Editing a nanobody against the ribosomal silencing factor RsfS

The starting design was a 126-residue nanobody that sat with all three of its CDR loops against the ribosomal silencing factor RsfS. Every structure and binding outcome described here was computed, and none came from an experiment.

Target sequence: MNLKQQLAAVTDIIEELKGEDIVTLKVLDQSADIEAIVIATGRSTQHTRGIANNVKIEAKRLGMKVVGIEGTETGHWILVDLAEVVVHVMSAKTREFYKLEKLWTGADEAEDSAPIKDNNA

Starting nanobody, numbered sequentially along the chain: QVQLVESGGGLVQAGGSLRLSCAASGRKGPFRTMGWYRQAPGKQRELVAAINLLGNANYGDFVKGRFTISRGNAKNTVYLQMNSLSVEDTAVYYCAASDRLLTPDTSRRPENWDYWGQGTQVTVSS

The predicted pose of the binder on its target:
Amino acid sequence: MNLKQQLAAVTDIIEELKGEDIVTLKVLDQSADIEAIVIATGRSTQHTRGIANNVKIEAKRLGMKVVGIEGTETGHWILVDLAEVVVHVMSAKTREFYKLEKLWTGADEAEDSAPIKDNNA
Amino acid sequence: QVQLVESGGGLVQAGGSLRLSCAASGRKGPFRTMGWYRQAPGKQRELVAAINLLGNANYGDFVKGRFTISRGNAKNTVYLQMNSLSVEDTAVYYCAASDRLLTPDTSRRPENWDYWGQGTQVTVSS
């Protein structure tokens, strides 16, 4: 399964479960084995867990590598590590507080890579 | 065999600065998360800072903007710039690494870290 197929599969799962504000960012740092980041918002900790658990389950069923899942106990920020793709499922409050899109889009190219958010469609 | 080696600790006057370094050996690829913990006498080990392979950094509440974590270009070296030090910052500082990408919450649990350095003493005099 190539990167485009992985991203499409992950995005479809999140949309089916009514995840909100889905953002995909490409990782430019070629020394890392992570190719892309997907960020989505859940309405509650139960919703974030539901989205994240289903991403993990369906990714495994489709033959993607599942390195792990982190943060299910609190449910405010859940990270599903699919090796080439990392999925962040976050509450709106936590997502706004950490502003992950700005960290990855606002960094200069001077240090370790940050993902660059695509502007506009 | 993975080995984490800290350097840059020592004695500094209150208000001063130190820069800690940690280099990893015995592993070919980068760790997915690296960080710093500290332990003062009579206290439990607590998170100072963590940074994952994606560049996400988070800090212990006591840091209050005074410290900055960063990774080197090879990503198996981690640094901690410590400014505006006070006597309460006196502790042994430990480098740590994990094979997993940790979130701010999961990075606060020592059991989620796979490798530990021997520590470097930081002593802040008044």
């Amino acid at each position: 399964m190539n990167l485009k197929q992985q991203l499409a599969a992950v995005t479809d799962i999140i949309e089916e479960l009514k995840g909100e504000d889905i953002v995909t960012l490409k990782v430019l740092d070629q020394s890392a084995d992570i190719e892309a980041i997907v960020i989505a918002t859940g309405r509650s900790t139960q919703h974030t867990r539901g989205i994240a658990n289903n991403v993990k389950i369906e990714a495994k069923r489709l033959g993607m590598k599942v390195v792990g899942i982190e943060g299910t106990e609190t449910g405010h920020w859940i990270l599903v590590d699919l090796a080439e793709v990392v999925v962040h499922v976050m509450s709106a409050k936590t997502r706004e507080f950490y502003k992950l899109e700005k960290l990855w889009t606002g960094a200069d190219e001077a240090e370790d890579s940050a993902p660059i958010k695509d502007n506009n469609a | 065999q993975v080995q984490l080696v800290e350097s840059g600790g020592g004695l500094v006057q209150a208000g001063g600065s130190l820069r800690l370094s940690c280099a990893a050996s015995g592993r070919k690829g980068p760790f997915r998360t690296m960080g710093w913990y500290r332990q003062a006498p009579g206290k439990q080990r607590e998170l100072v800072a963590a940074i994952n392979l994606l560049g996400n950094a988070n800090y212990g509440d006591f840091v209050k903007g005074r410290f900055t974590i960063s990774r080197g270009n090879a990503k198996n070296t981690v640094y901690l710039q410590m400014n505006s030090l006070s006597v309460e910052d006196t502790a042994v500082y430990y480098c740590a690494a994990s094979d997993r990408l940790l979130t701010p919450d999961t990075s606060r649990r020592p059991e989620n870290w796979d490798y530990w350095g021997q520590g470097t003493q930081v002593t802040v005099s008044s």

The binder's Leu53, Leu54, Asn56, Leu101, Thr103 and Pro104 covered a largely hydrophobic surface formed by target Ile34, Ile37, Trp77, Leu79, Val86, Tyr98 and Trp104. Binder Arg32, Lys75, Arg100 and Arg109 formed salt bridges with target Asp81, Asp29, Glu70 and Glu73, respectively.

Round 1 changed arginine 100 to lysine and leucine 101 to tyrosine, both in CDR3, and the prediction was for worse binding. The arginine had paired with target Glu70, while the leucine had rested against target Ile34, Leu79 and Val86. Lysine keeps the charge with less reach, and tyrosine adds bulk, but the variant could not be placed reliably, so neither edit could be singled out.

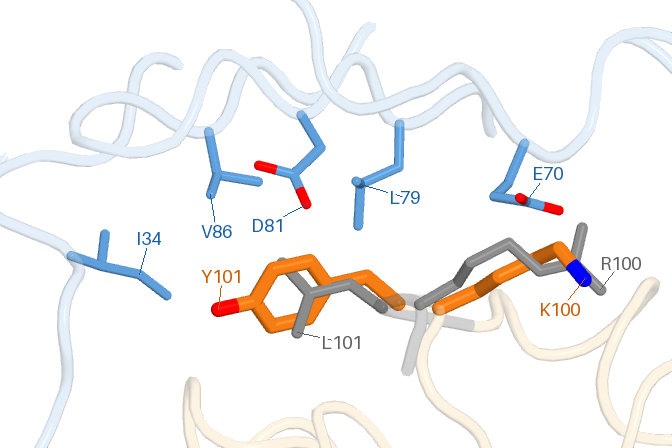
Arginine 100 to lysine and leucine 101 to tyrosine near target Glu70 and Leu79, with old side chains gray, new ones orange and target residues blue. Each close-up shows one of several predicted models, with close polar atoms joined by dashes; some don't hold up in repeat predictions, and the text doesn't count them.

Round 2 changed leucine 53 to tryptophan in CDR2 and proline 104 to tyrosine in CDR3, which according to the model likely weakened binding greatly. The leucine had touched target Ile34, and the proline target Trp77 and Tyr98. The large rings may not have fitted, although no dependable pose emerged to show this.

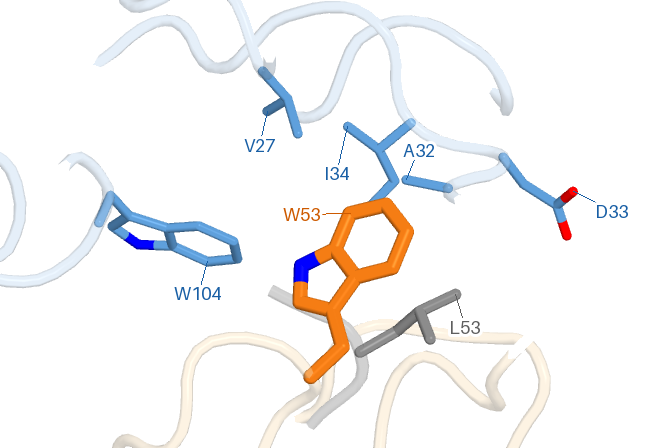
Leucine 53 to tryptophan near target Ala32, Asp33 and Ile34.

In round 3, the variant with proline 104 to leucine alone looked like a far worse binder in the prediction than the best design so far. Its placement was uncertain. Since leucine is also hydrophobic, the loss suggested that proline supplied something more specific, perhaps a compact fit against target Trp77 and Tyr98 or a backbone restraint that shaped CDR3.

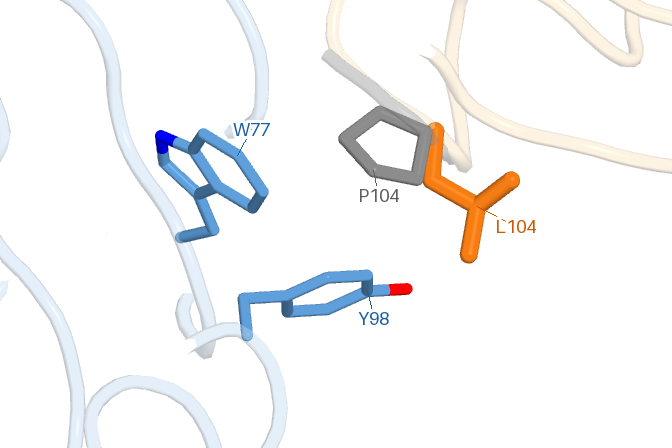
Proline 104 to leucine, laid onto the earlier design's pose beside target Trp77 and Tyr98.

Round 4 changed leucine 101 to aspartate and aspartate 105 to lysine, which seemed to disfavor the modelled complex strongly. The first edit put a charge where leucine had met nonpolar target side chains, and the second reversed the charge of a residue hydrogen-bonded to target Thr74. Either could have been costly, and there was no trustworthy pose to consult. The starting design remained the best so far.

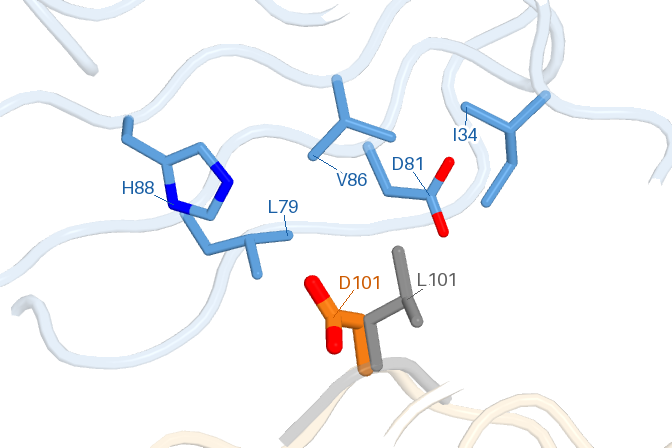
Leucine 101 to aspartate, laid onto the earlier design's pose near target Ile34, Leu79, Asp81 and Val86.

Round 5 changed asparagine 56 to isoleucine and tyrosine 59 to asparagine, both in CDR2, and the computed verdict was better binding. Asn56 had leaned on target Trp104, whereas Ile56 also reached target Trp77 and Leu100. Position 59 made no lasting contact in either form, and binder Asp105 lost its hydrogen bond to target Thr74. Wider hydrophobic packing was a plausible cause of the gain, though the edits were not tested separately. Both were carried forward.

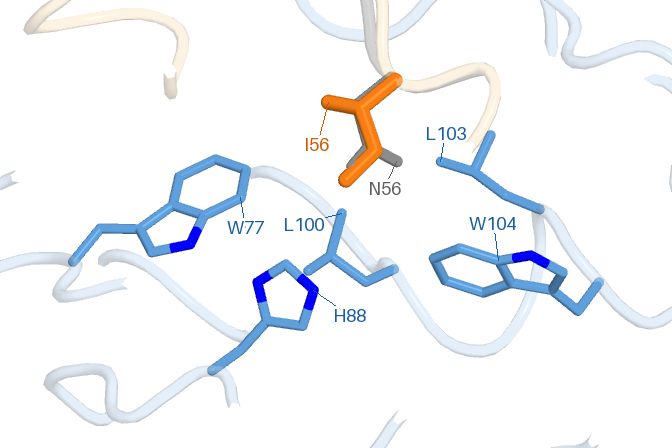
Asparagine 56 to isoleucine among target Trp77, Leu100 and Trp104.

Round 6 changed alanine 57 to leucine and asparagine 58 to glutamate, which by the model's account likely had little effect on binding. Neither CDR2 position held a steady contact with the target before or after, which may explain why added bulk and charge mattered so little. The edits were not kept.

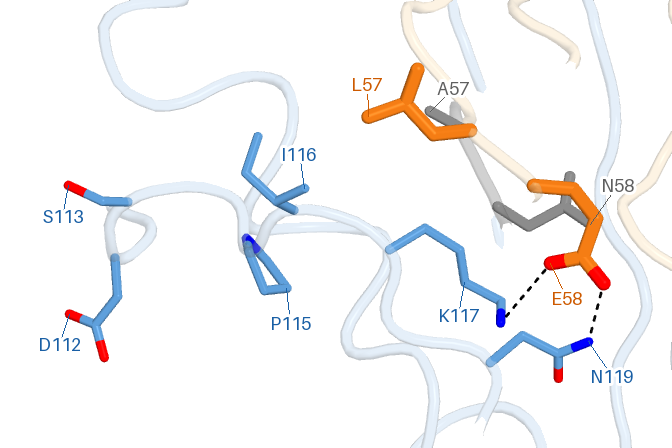
Alanine 57 to leucine and asparagine 58 to glutamate, with target Ile116, Lys117 and Asn119.

In round 7, the aspartate 105 to glutamate variant looked like a better predicted binder than the best design so far. The aspartate had by now only grazed target Thr74. Glutamate, longer by one methylene group, restored the hydrogen bond, probably through its extra reach. The pose also shifted, and binder Thr106 settled against target Glu70. The edit was kept.

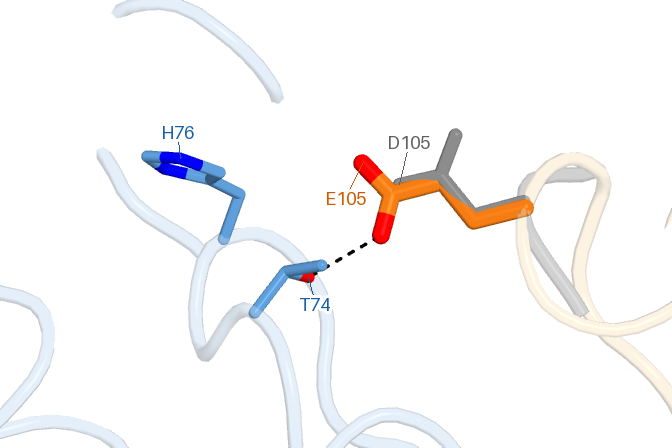
Aspartate 105 to glutamate beside target Thr74 and His76.

Round 8 changed glutamate 105 to threonine, which relative to the best design so far was predicted to disfavor complex formation. The hydrogen bond to target Thr74 gave way to a glancing touch, although the pose shifted and binder Ile56 gained contact with target Trp104. Threonine can form hydrogen bonds but is short, supporting the inference that reach mattered here. Glu105 stayed.

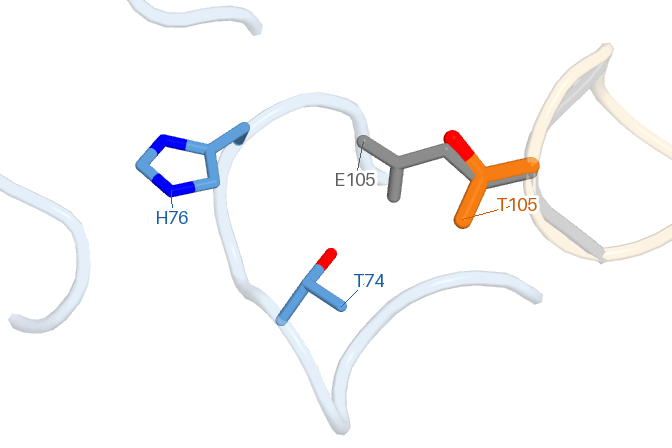
Glutamate 105 to threonine beside target Thr74 and His76.

Round 9 changed arginine 32 to tyrosine in CDR1 and leucine 101 to tyrosine, and the prediction was for far worse binding. Arg32 had lain against target Ile34 and paired with target Asp81. The nanobody now took a different pose, with Tyr32 against target Leu79, Val86 and Trp104 and hydrogen-bonded to target His88. Tyr101 met target Glu70 instead of the leucine's hydrophobic patch. The new contacts apparently did not make up for the old, and both edits were dropped.

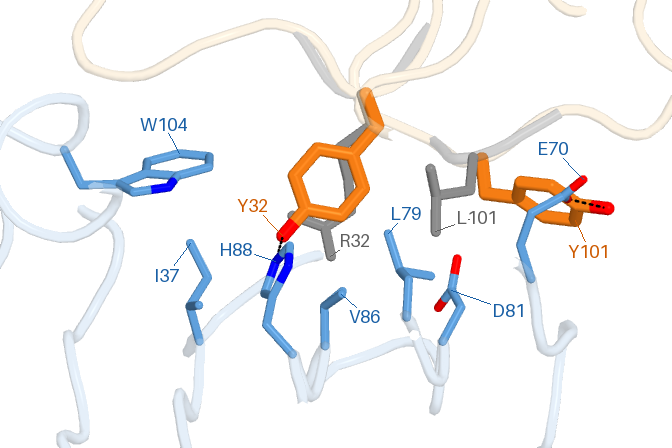
Arginine 32 to tyrosine and leucine 101 to tyrosine, with the old binder laid onto the new pose, near target Glu70, Leu79, Asp81 and His88.

Round 10 changed threonine 103 to isoleucine in CDR3, which according to the model likely enhanced binding. The threonine had contacted target Trp77 and Leu79, and isoleucine kept both while adding target Glu70. Elsewhere, binder Leu101 came against target Asp81, and binder Thr106 gained a hydrogen bond to target Glu70. Isoleucine retains threonine's branched shape but replaces the hydroxyl with hydrocarbon, which probably suited its nonpolar neighbors. The edit was carried forward.

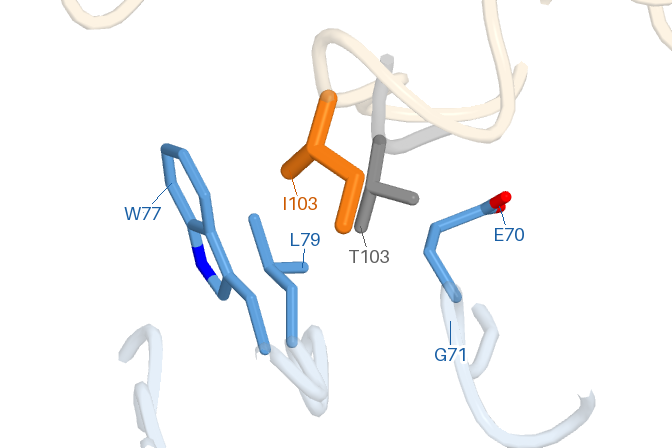
Threonine 103 to isoleucine among target Glu70, Trp77 and Leu79.

In round 11, the threonine 106 to glutamate variant looked, as modelled, like a worse binder than the best design so far. The threonine had touched and hydrogen-bonded to target Glu70. Glutamate found a hydrogen bond to the backbone of target Gly71, but brought its negative charge close to Glu70, which also lost contact with binder Ile103. Repulsion was the likely cost, and Thr106 stayed.

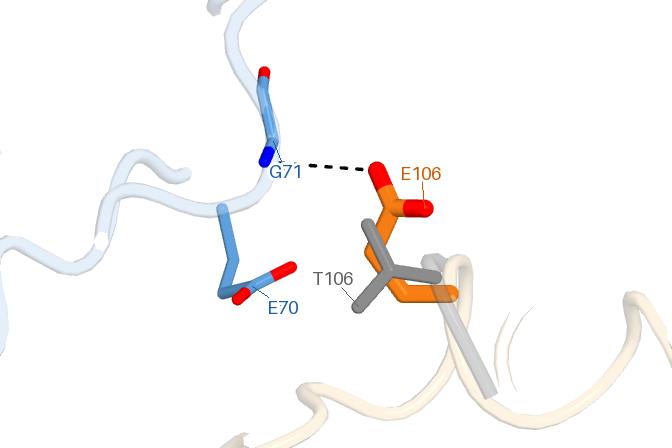
Threonine 106 to glutamate beside target Glu70 and Gly71.

Round 12 changed leucine 54 to tyrosine and asparagine 58 to arginine, which seemed to disfavor the computed complex strongly. Tyr54 kept the leucine's contacts with target Ile34, Ile37, Val86 and Trp104 and added a hydrogen bond to target His88, while Arg58 only brushed target Tyr98. However, the pose shifted, separating binder Arg32, Ile56 and Ile103 from target Asp33, Trp77 and Glu70, respectively. The larger ring may have displaced the binder, though its effect was not isolated. Neither edit was kept.

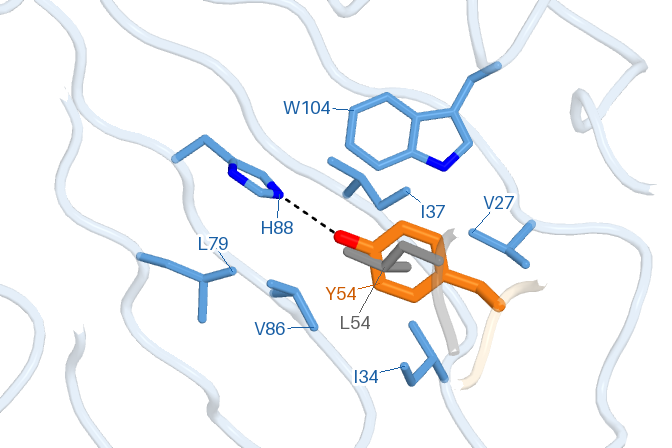
Leucine 54 to tyrosine among target Ile34, Ile37, Val86, His88 and Trp104.

Round 13 changed leucine 101 to proline, and the computed verdict was far worse binding. Proline still met target Leu79, Asp81 and Val86 but no longer reached Ile34. In the shifted pose, binder Leu53 and Leu54 lost target Ala32 and Ile34, respectively. Binder Pro30 came against target Asp29 and Ile34, and binder Arg32 traded target Asp33 for Glu35. Together with the earlier tyrosine and aspartate variants, this suggested that the site required leucine's shape as well as its hydrophobicity. Leu101 stayed.

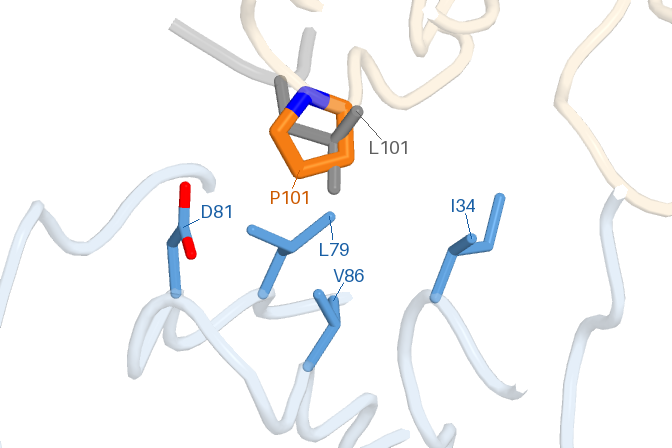
Leucine 101 to proline near target Ile34, Leu79, Asp81 and Val86.

Round 14 changed asparagine 58 to leucine in CDR2 and leucine 102 to tyrosine in CDR3, which by the model's account likely diminished binding greatly. Position 58 still had no steady partner. Tyr102 pressed against target Glu70, which the leucine had scarcely reached, but binder Arg100 lost its packing there and binder Thr106 its hydrogen bond. The salt bridge from binder Arg32 to target Asp33 also went. Crowding around Glu70 was a possible cause, and both edits were discarded.

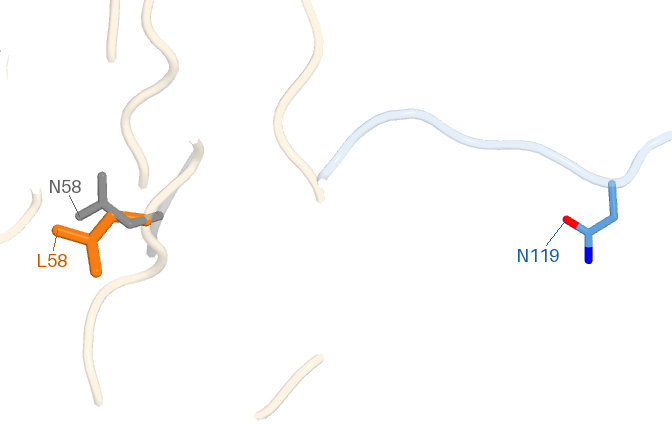
Asparagine 58 to leucine, with target Asn119.

In round 15, the variant with isoleucine 56 to tyrosine and arginine 108 to leucine looked like a far worse predicted binder than the best design so far. Tyr56 kept target Trp77 and Leu100, added target Leu103, and both touched and hydrogen-bonded to target His88. In CDR3, Leu108 lost the arginine's faint contact with target Asn120 and Ala121. Binder Thr106 gained target Gly71 and Thr74, but binder Glu105 let go of Thr74, and binder Arg32 of target Asp33. These losses may have outweighed the gains, and the edits were dropped.

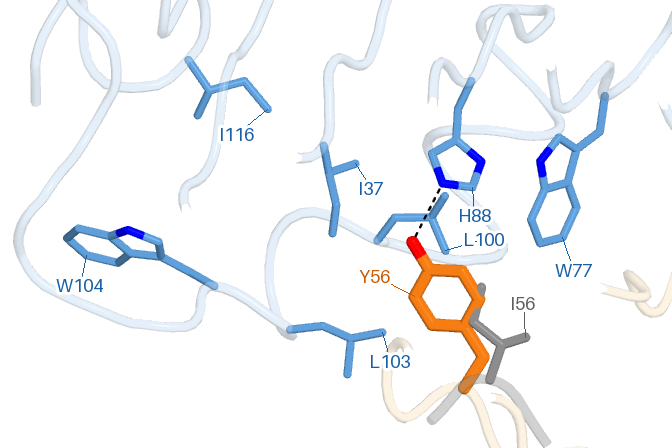
Isoleucine 56 to tyrosine among target Trp77, His88, Leu100 and Leu103.

The best design overall came from round 10 and was predicted to bind far better than the start, with a confidently modelled interface. It carried asparagine 56 to isoleucine, tyrosine 59 to asparagine, threonine 103 to isoleucine and aspartate 105 to glutamate.

Final sequence: QVQLVESGGGLVQAGGSLRLSCAASGRKGPFRTMGWYRQAPGKQRELVAAINLLGIANNGDFVKGRFTISRGNAKNTVYLQMNSLSVEDTAVYYCAASDRLLIPETSRRPENWDYWGQGTQVTVSS

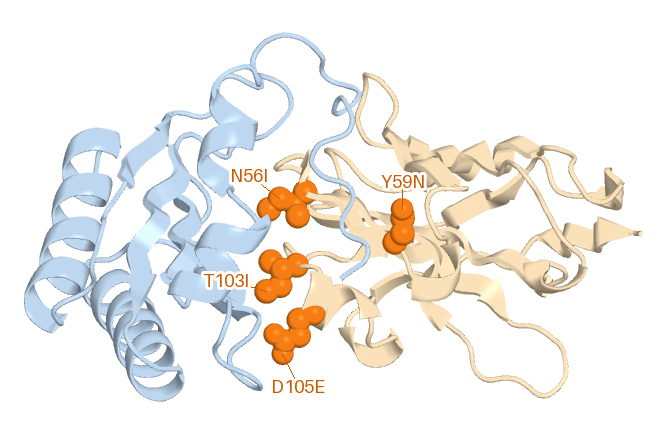
The whole final complex, with the target pale blue, the binder pale orange and the side chains that differ from the start as orange spheres.

The predictions favored medium-sized aliphatic side chains over the hydrophobic surface of RsfS: binder Leu53, Leu54 and Leu101 around target Ile34, and binder Ile56 and Ile103 around target Trp77, with proline retained at binder position 104. Among the polar contacts, they favored a glutamate at binder position 105, long enough to reach target Thr74 despite the like charge of nearby target Glu73, and a neutral hydrogen-bonding residue at position 106 beside target Glu70. Binder Arg32, Lys75, Arg100 and Arg109 supplied positive partners for the target's acidic residues. The predictions argued against shortening positions 101 or 105, placing a negative charge next to target Glu70, and introducing large aromatic rings at the interface. Such rings were only tried in paired edits, but every variant that gained one fared worse, even when the ring made new contacts.